# Minibinder variants against a hemerythrin-like domain-containing protein

Target, a hemerythrin-like domain-containing protein: MDICELILSDHHEQRRMFAMLDDVAKDDTHALGALWKRLSTMLEVHAQGEEEIFYPELLKLGERLHDHAEIEETEDAIGDHNDIRDGILASQAAEVGSDAWWKGVNDAREANDEHMGEEEHEGLKEFREHVDLETRHRIGVAFAAYEAEHVDGVPIVDKDPEEYVKENS

Starting minibinder: SRPRIVLLADEFYALYDAQKAVHGYSEEALDLWFDVSDVEWDYDHGELDDEEAAELLRELIEQIEELLNQ

Backbone model:
């Protein structure tokens, strides 16, 4: 079990579920609501799991390498997670399938797409290159356990990016 | 198109999962997955057009198929 594989797997599932949501008839609000409930729960649990498990380890790697890039990547990721959370909250305040609901869904999608691409291209690739498999396995087990423990969701709470880095550095 | 790219990435993932089920964890297979991510990134940022991205993804699909069938 490798943290890099688990995060890549979650990102693929999220891309697939957004594609599924787009395939639903616009007036099928029951299906839209049910699919978005599952997808938005996965998005928040995944983001929180990264904040609890992965990003603290990426910051440790940055310290070991004397590299400021991991701090900036972590702050950017927390910002993107907040934008995802904001899109989810906006969708929850709107009638499912309405223009306002779709704006919330698409705001979350856009923030998540940018986050996934940056993470996969930068921090996750860096982690794969500099952290041995035994360590990636230990972190992967912790991440999998976190997601399993929170299968029903977590509270949607924004975090200050700079405070997050200070607290986890 | 973006939907076409998503479908090709989904094909790769299905083959990745299949090769893992048969052969177990593979560093080479994981490296191919990061290559898929790079193609998606370059496509989303305008460095690849639809046909260029699709061709690269098909090449990666062939490579993961080779790992599955070894």
């Amino acid at each position: 079990m490798d943290i890099c594989e688990l995060i890549l797997s979650d990102h693929h599932e999220q891309r697939r579920m957004f594609a599924m949501l787009d395939d639903v008839a616009k007036d099928d609000t029951h299906a839209l609501g049910a699919l978005w409930k599952r997808l938005s729960t996965m998005l928040e649990v995944h983001a929180q799991g990264e904040e609890e498990i992965f990003y603290p380890e990426l910051l440790k790697l940055g310290e070991r390498l004397h590299d400021h890039a991991e701090i900036e990547e972590t702050e950017d990721a927390i910002g993107d997670h907040n934008d995802i959370r904001d899109g989810i909250l906006a969708s929850q305040a709107a009638e499912v399938g309405s223009d306002a609901w779709w704006k919330g869904v698409n705001d979350a999608r856009e923030a998540n797409d940018e986050h996934m691409g940056e993470e996969e291209h930068e921090g996750l690739k860096e982690f794969r290159e500099h952290v041995d498999l035994e360590t990636r396995h230990r972190i992967g087990v912790a991440f999998a356990a976190y997601e399993a423990e929170h299968v029903d969701g977590v509270p949607i709470v924004d975090k200050d990016p700079e405070e997050y880095v200070k607290e986890n550095s | 198109s973006r939907p076409r790219i998503v479908l090709l990435a989904d094909e790769f993932y299905a083959l990745y999962d299949a090769q893992k089920a048969v052969h177990g964890y593979s560093e080479e297979a994981l490296d191919l997955w990061f290559d898929v991510s790079d193609v998606e990134w370059d496509y989303d940022h305008g460095e690849l057009d639809d046909e260029e991205a699709a061709e690269l993804l098909r090449e990666l699909i062939e490579q993961i198929e080779e790992l599955l069938n070894q």

All structures and binding effects here were computed, and experiments might show otherwise.

## 1. Alanine 9 to threonine

The binder's Ala9, in helix 1, grazed target His12. Per the model, threonine probably left affinity unchanged. Thr9 made no lasting contact, and hydrogen bonds to target His12 and Ser9 disappeared at no evident cost. The starting design remained the reference.

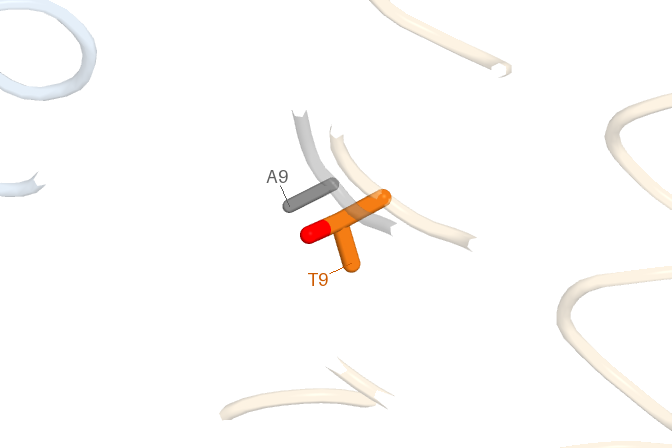
Alanine 9 to threonine, with the old side chain gray and the new orange; target residues, blue in close-ups, are too distant to appear. Only one of the repeated predictions is pictured each time, with dashes for its possible hydrogen bonds; the discussion ignores those that don't recur across predictions.

## 2. Tryptophan 33 to phenylalanine, leucine 60 to isoleucine

Trp33, in binder helix 2, lay against target Leu8 and Ser9, while Leu60 sat off the interface in helix 3. Predicted binding improved relative to the reference. Phe33 kept the same partners and Ile60 found none, so the contacts did not explain the gain. Both edits were carried forward.

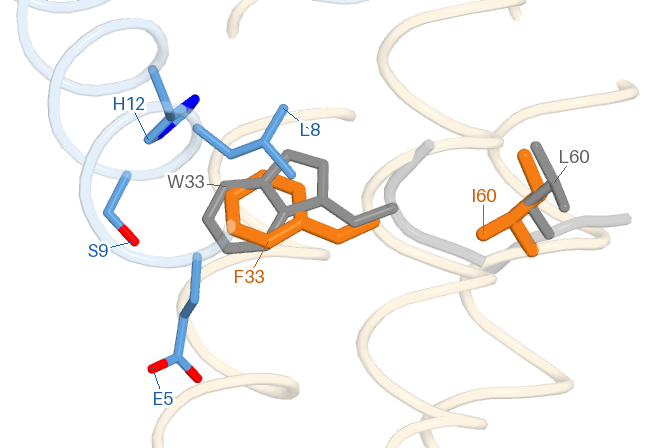
Tryptophan 33 to phenylalanine and leucine 60 to isoleucine, with target Glu5, Leu8, Ser9 and His12.

## 3. Leucine 30 to phenylalanine

Leu30, in binder helix 2, touched target Glu5 and Arg128. The computed outcome was a large loss of binding. Phe30 additionally reached target Cys4 and Leu8, but binder Val6, Tyr13 and Tyr25 lost packing, suggesting that the ring wedged the surfaces apart. Leucine stayed.

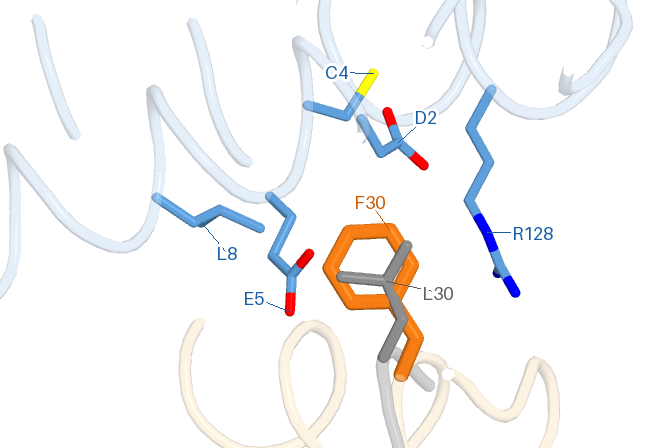
Leucine 30 to phenylalanine, with target Cys4, Glu5, Leu8 and Arg128.

## 4. Tyrosine 25 to phenylalanine, glutamate 40 to aspartate

The binder's loop residue Tyr25 hydrogen-bonded to target Asp2 and Arg136, and its Glu40, in helix 2, formed a salt bridge with target Arg15. Together, the edits were predicted to be neutral. Phe25 lost the hydrogen bonds but rested against target Asp2, Glu5 and Leu133, while Asp40 kept the bridge. The hydroxyl seemed dispensable, and the reference stood.

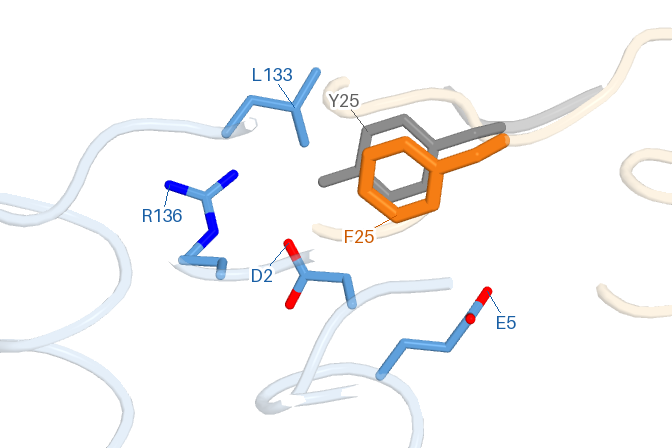
Tyrosine 25 to phenylalanine, with target Asp2, Glu5, Leu133 and Arg136.

## 5. Glutamate 40 to tyrosine

This candidate changed only binder Glu40, the charged partner of target Arg15. According to the model, tyrosine probably raised affinity. Tyr40 gave up the salt bridge but still lay against the arginine, and binder Arg2 gained a bridge to target Asp113. An aromatic ring can pair well with a guanidinium group and costs less to desolvate than a carboxylate, which may explain the gain. This became the reference.

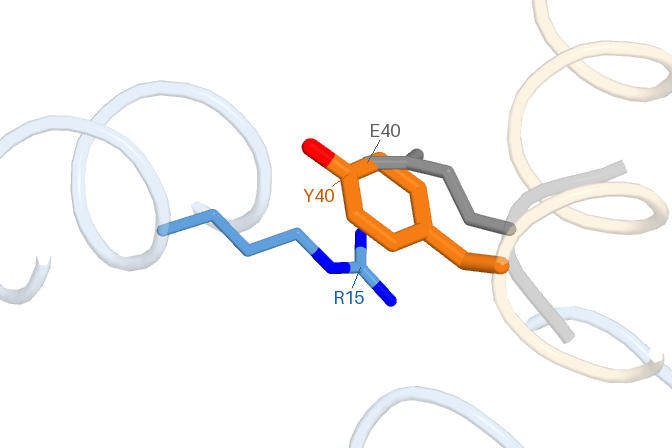
Glutamate 40 to tyrosine, with target Arg15.

## 6. Arginine 2 to leucine, histidine 45 to tyrosine

Arg2, in binder helix 1, paired with target Asp113 but sat near the like-charged Arg15. His45, in binder helix 2, brushed target Glu114. Modelled binding was comparable to the reference, which was retained. Leu2 met target Ala19 and Met20, while Tyr45 had no persistent partner. New hydrophobic contact and relief from repulsion may have offset the lost bridge.

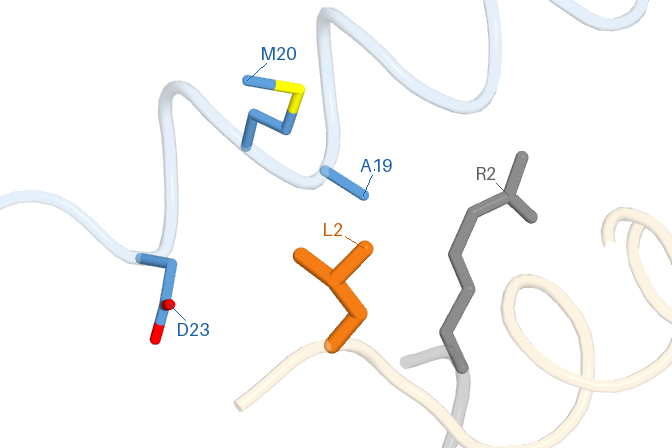
Arginine 2 to leucine, with the old binder overlaid on the new pose, beside target Ala19, Met20 and Asp23.

## 7. Phenylalanine 34 to isoleucine, serine 37 to alanine

In binder helix 2, Phe34 nestled among target Leu8, Leu124, Lys125 and Arg128, and Ser37 hydrogen-bonded to target Glu120. The predicted result was no real change in binding. Ile34 no longer reached the leucines, and Ala37 touched Glu120 without the hydrogen bond. Either these losses mattered little or the edits offset each other. Neither was adopted here.

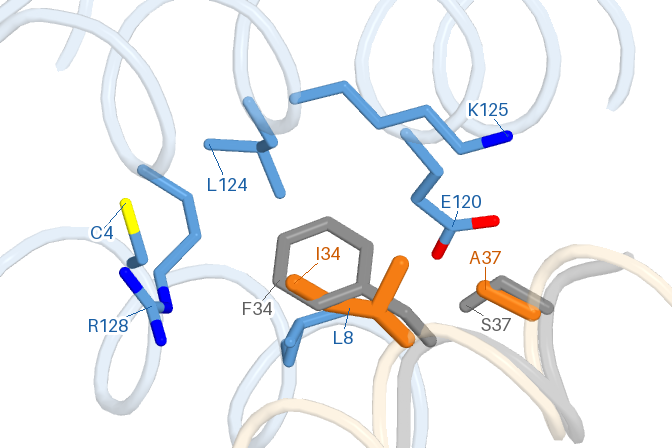
Phenylalanine 34 to isoleucine and serine 37 to alanine, with target Leu8, Glu120, Leu124, Lys125 and Arg128.

## 8. Alanine 9 to asparagine, glutamate 27 to lysine

Binder Ala9 just reached target His12, while Glu27, in binder helix 2, formed salt bridges with target Arg128 and Arg136. The pair was predicted to be strongly detrimental and was dropped. Asn9 gained a hydrogen bond to His12, but Lys27 disengaged from the target. Reversing the charge beside the arginines was the likelier cause, though it was not tested alone.

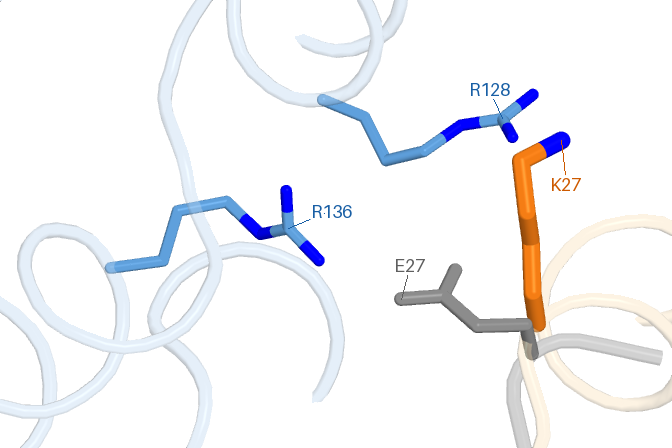
Glutamate 27 to lysine, with target Arg128 and Arg136.

## 9. Tyrosine 25 to asparagine, serine 37 to histidine

Binder Tyr25 contacted target Asp2, Leu133 and Arg136, and binder Ser37 bonded to target Glu120. Per the model, these edits probably lowered affinity sharply. Asn25 retained only Leu133, whereas His37 touched target Leu8 and hydrogen-bonded to Arg15 and Glu120. Binder Glu27 also lost its bridge to Arg136. The loop may have loosened, or the bulkier histidine may have shifted helix 2. The reference stood.

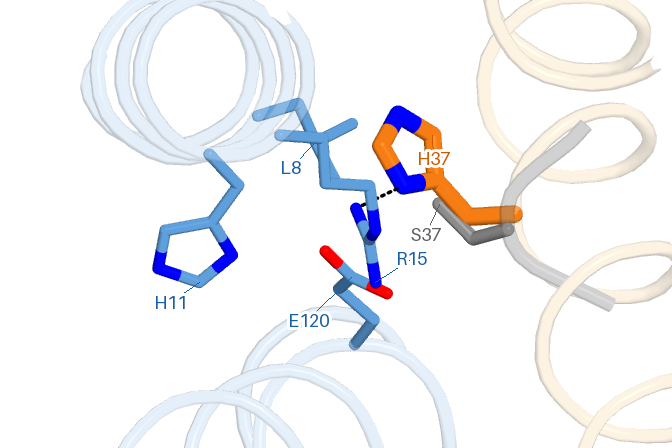
Serine 37 to histidine, with target Leu8, His11, Arg15 and Glu120.

## 10. Serine 37 to alanine, tyrosine 40 to phenylalanine

This candidate removed the hydroxyls from binder Ser37, bonded to target Glu120, and binder Tyr40, beside target Arg15. Predicted engagement matched that of the reference, which stayed in place. Ala37 and Phe40 kept the same neighbours, consistent with the ring being the useful part at position 40.

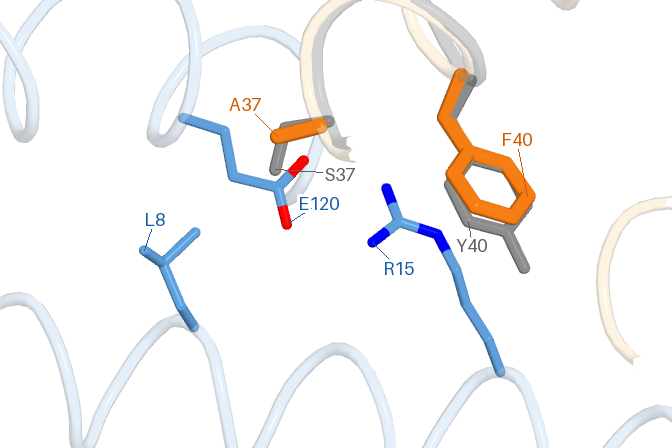
Serine 37 to alanine and tyrosine 40 to phenylalanine, with target Leu8, Arg15 and Glu120.

## 11. Tyrosine 13 to histidine

Tyr13, in binder helix 1, covered target Ser9 and His12. The computed outcome was essentially unchanged binding. His13 stayed against His12 and hydrogen-bonded to Ser9, so a smaller polar ring apparently served as well. Tyrosine was retained.

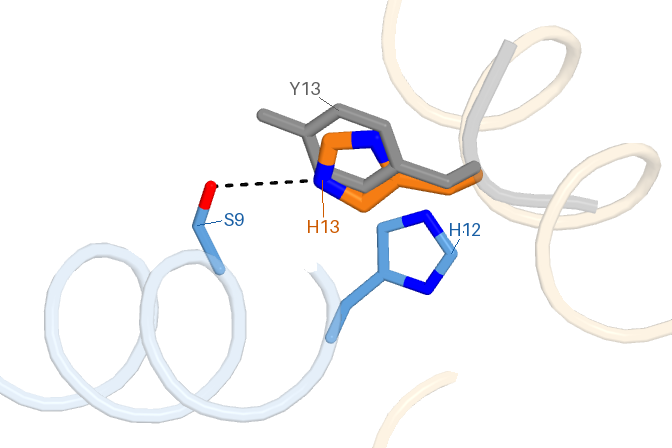
Tyrosine 13 to histidine, with target Ser9 and His12.

## 12. Aspartate 10 to alanine, tyrosine 40 to arginine

Asp10, in binder helix 1, hydrogen-bonded to target His12, and binder Tyr40 leaned on target Arg15. In this binder, the edits were predicted to be very damaging. Ala10 lost hold of His12, Arg40 put positive charge against Arg15, and binder Arg2 lost its bridge to target Asp113. Repulsion and the missing bonds could each have contributed. Neither edit was kept.

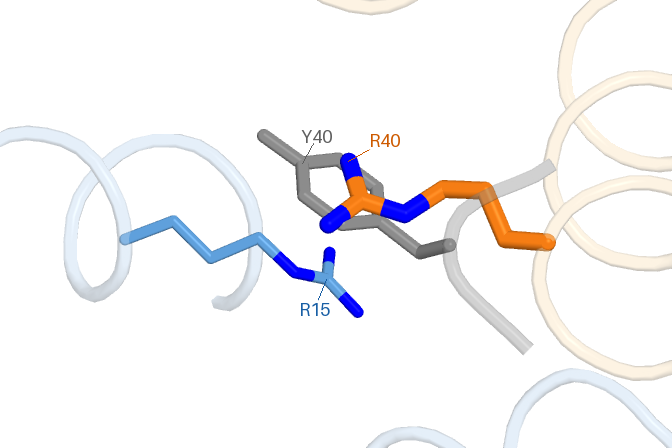
Tyrosine 40 to arginine, with target Arg15.

## 13. Leucine 30 to tyrosine, tryptophan 41 to isoleucine

Along binder helix 2, Leu30 met target Glu5 and Arg128, and Trp41 spread over target Gly117, Glu118 and His121. The model indicated that affinity probably fell steeply. Tyr30 added contacts with target Asp2, Cys4 and the Glu5 backbone, while Ile41 lost Glu118. Crowding at position 30 would echo candidate 3, although losing the broad indole may also have hurt. The reference was unchanged.

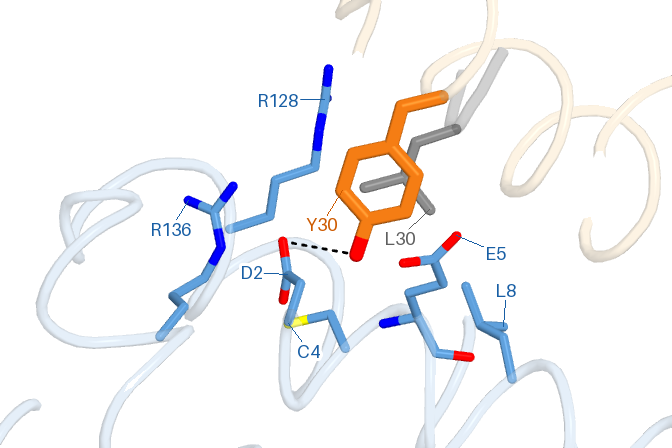
Leucine 30 to tyrosine, with target Asp2, Cys4, Glu5 and Arg128.

## 14. Aspartate 17 to glutamine, serine 37 to alanine

Asp17, in binder helix 1, had no regular target partner, and binder Ser37 hydrogen-bonded to target Glu120. Predicted binding improved, and this candidate became the reference. Gln17 skimmed target Ser9, Ala37 stayed against Glu120, and binder Phe34 reached target Cys4. Ala37 had appeared in neutral pairs before, which hinted at a role for Gln17, perhaps through removing charge near an acidic stretch of the target. Neither edit was isolated, however.

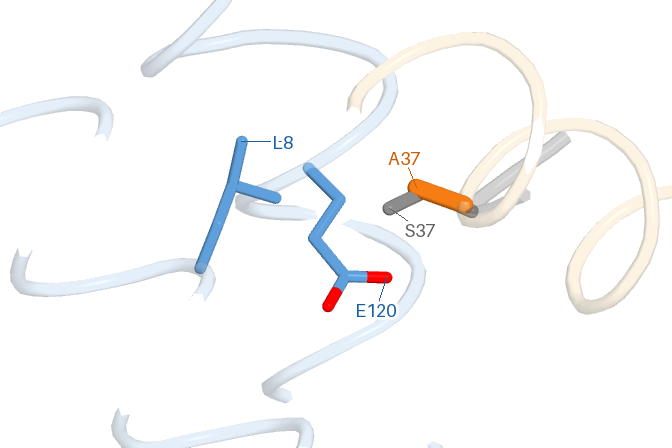
Serine 37 to alanine, with target Leu8 and Glu120.

## 15. Tyrosine 25 to glutamate, glutamate 27 to aspartate

Binder Tyr25 engaged target Asp2, Leu133 and Arg136, and binder Glu27 bridged target Arg128 and Arg136. The modelled outcome was no appreciable change in binding. Glu25 lost the tyrosine's contacts and approached the like-charged target Glu5, while Asp27 held only Arg128. That bridge may have sufficed, though the contacts did not fully explain such tolerance. Neither edit was carried forward.

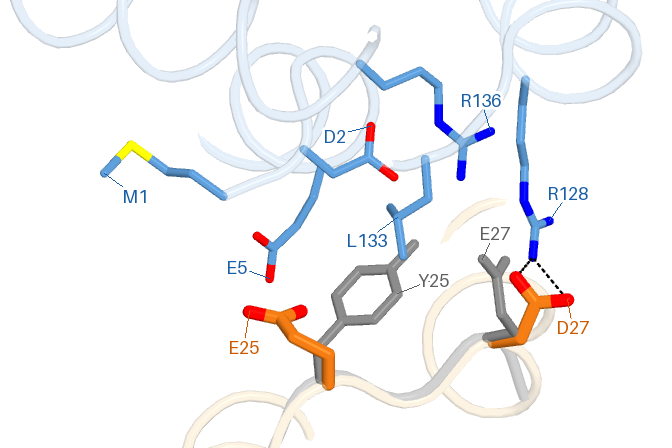
Tyrosine 25 to glutamate and glutamate 27 to aspartate, with target Asp2, Glu5, Arg128, Leu133 and Arg136.

## 16. Tyrosine 13 to aspartate, leucine 30 to aspartate

Binder Tyr13 rested on target Ser9 and His12, and binder Leu30 on target Glu5 and Arg128. The aspartates were predicted to be detrimental and were not kept. Asp13 retained only His12, Asp30 sat near the negative target Asp2, and binder Glu27 lost its bridge to Arg128. Reduced packing and charge repulsion plausibly both contributed.

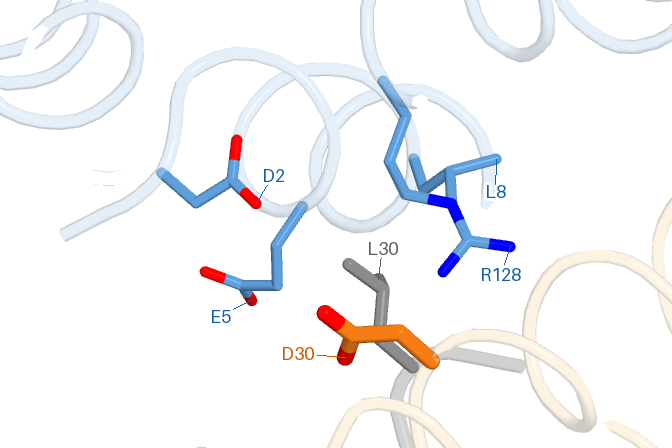
Leucine 30 to aspartate, with target Asp2, Glu5, Leu8 and Arg128.

## The resulting design and what the predictions favor

Candidate 14 was the best overall, with far better predicted binding than the start. It carried Gln17, Phe33, Ala37, Tyr40 and Ile60, and its interface was modelled with confidence.

Final sequence: SRPRIVLLADEFYALYQAQKAVHGYSEEALDLFFDVADVYWDYDHGELDDEEAAELLREIIEQIEELLNQ

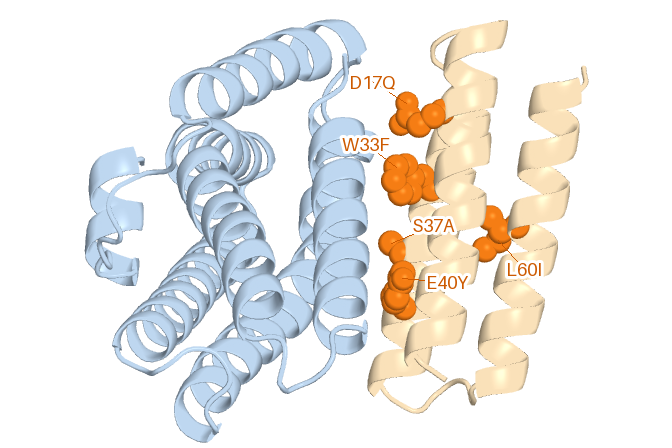
The whole final complex, with the target pale blue, the binder pale orange and side chains that differ from the start as orange spheres.

The predictions favor an interface carried mainly by binder helix 2, with an acid at position 27 facing target Arg128, a medium-sized aliphatic residue such as leucine at 30, a small residue at 37, and an aromatic ring at 40 against target Arg15. Binder Phe33, Phe34 and Trp41 supplied hydrophobic packing, although isoleucine at 34 was tolerated alongside Ala37. Binder Asp31 and Asp38, never varied, paired with target Arg128 and Lys125.

On binder helix 1, the favored arrangement keeps Asp10 and a tyrosine or histidine at 13 beside target His12, with the unvaried binder Tyr16 and Lys20 holding target Glu5. Binder positions 2, 25 and 45 accepted quite different side chains.

The predictions argue against aromatic rings at binder position 30 and, on the evidence of paired edits only, against an acid there, bulk at 37 and positive charge at 27 or 40. Extra local contacts were a poor guide, since several of the weakest predicted binders gained them while losing others across the interface.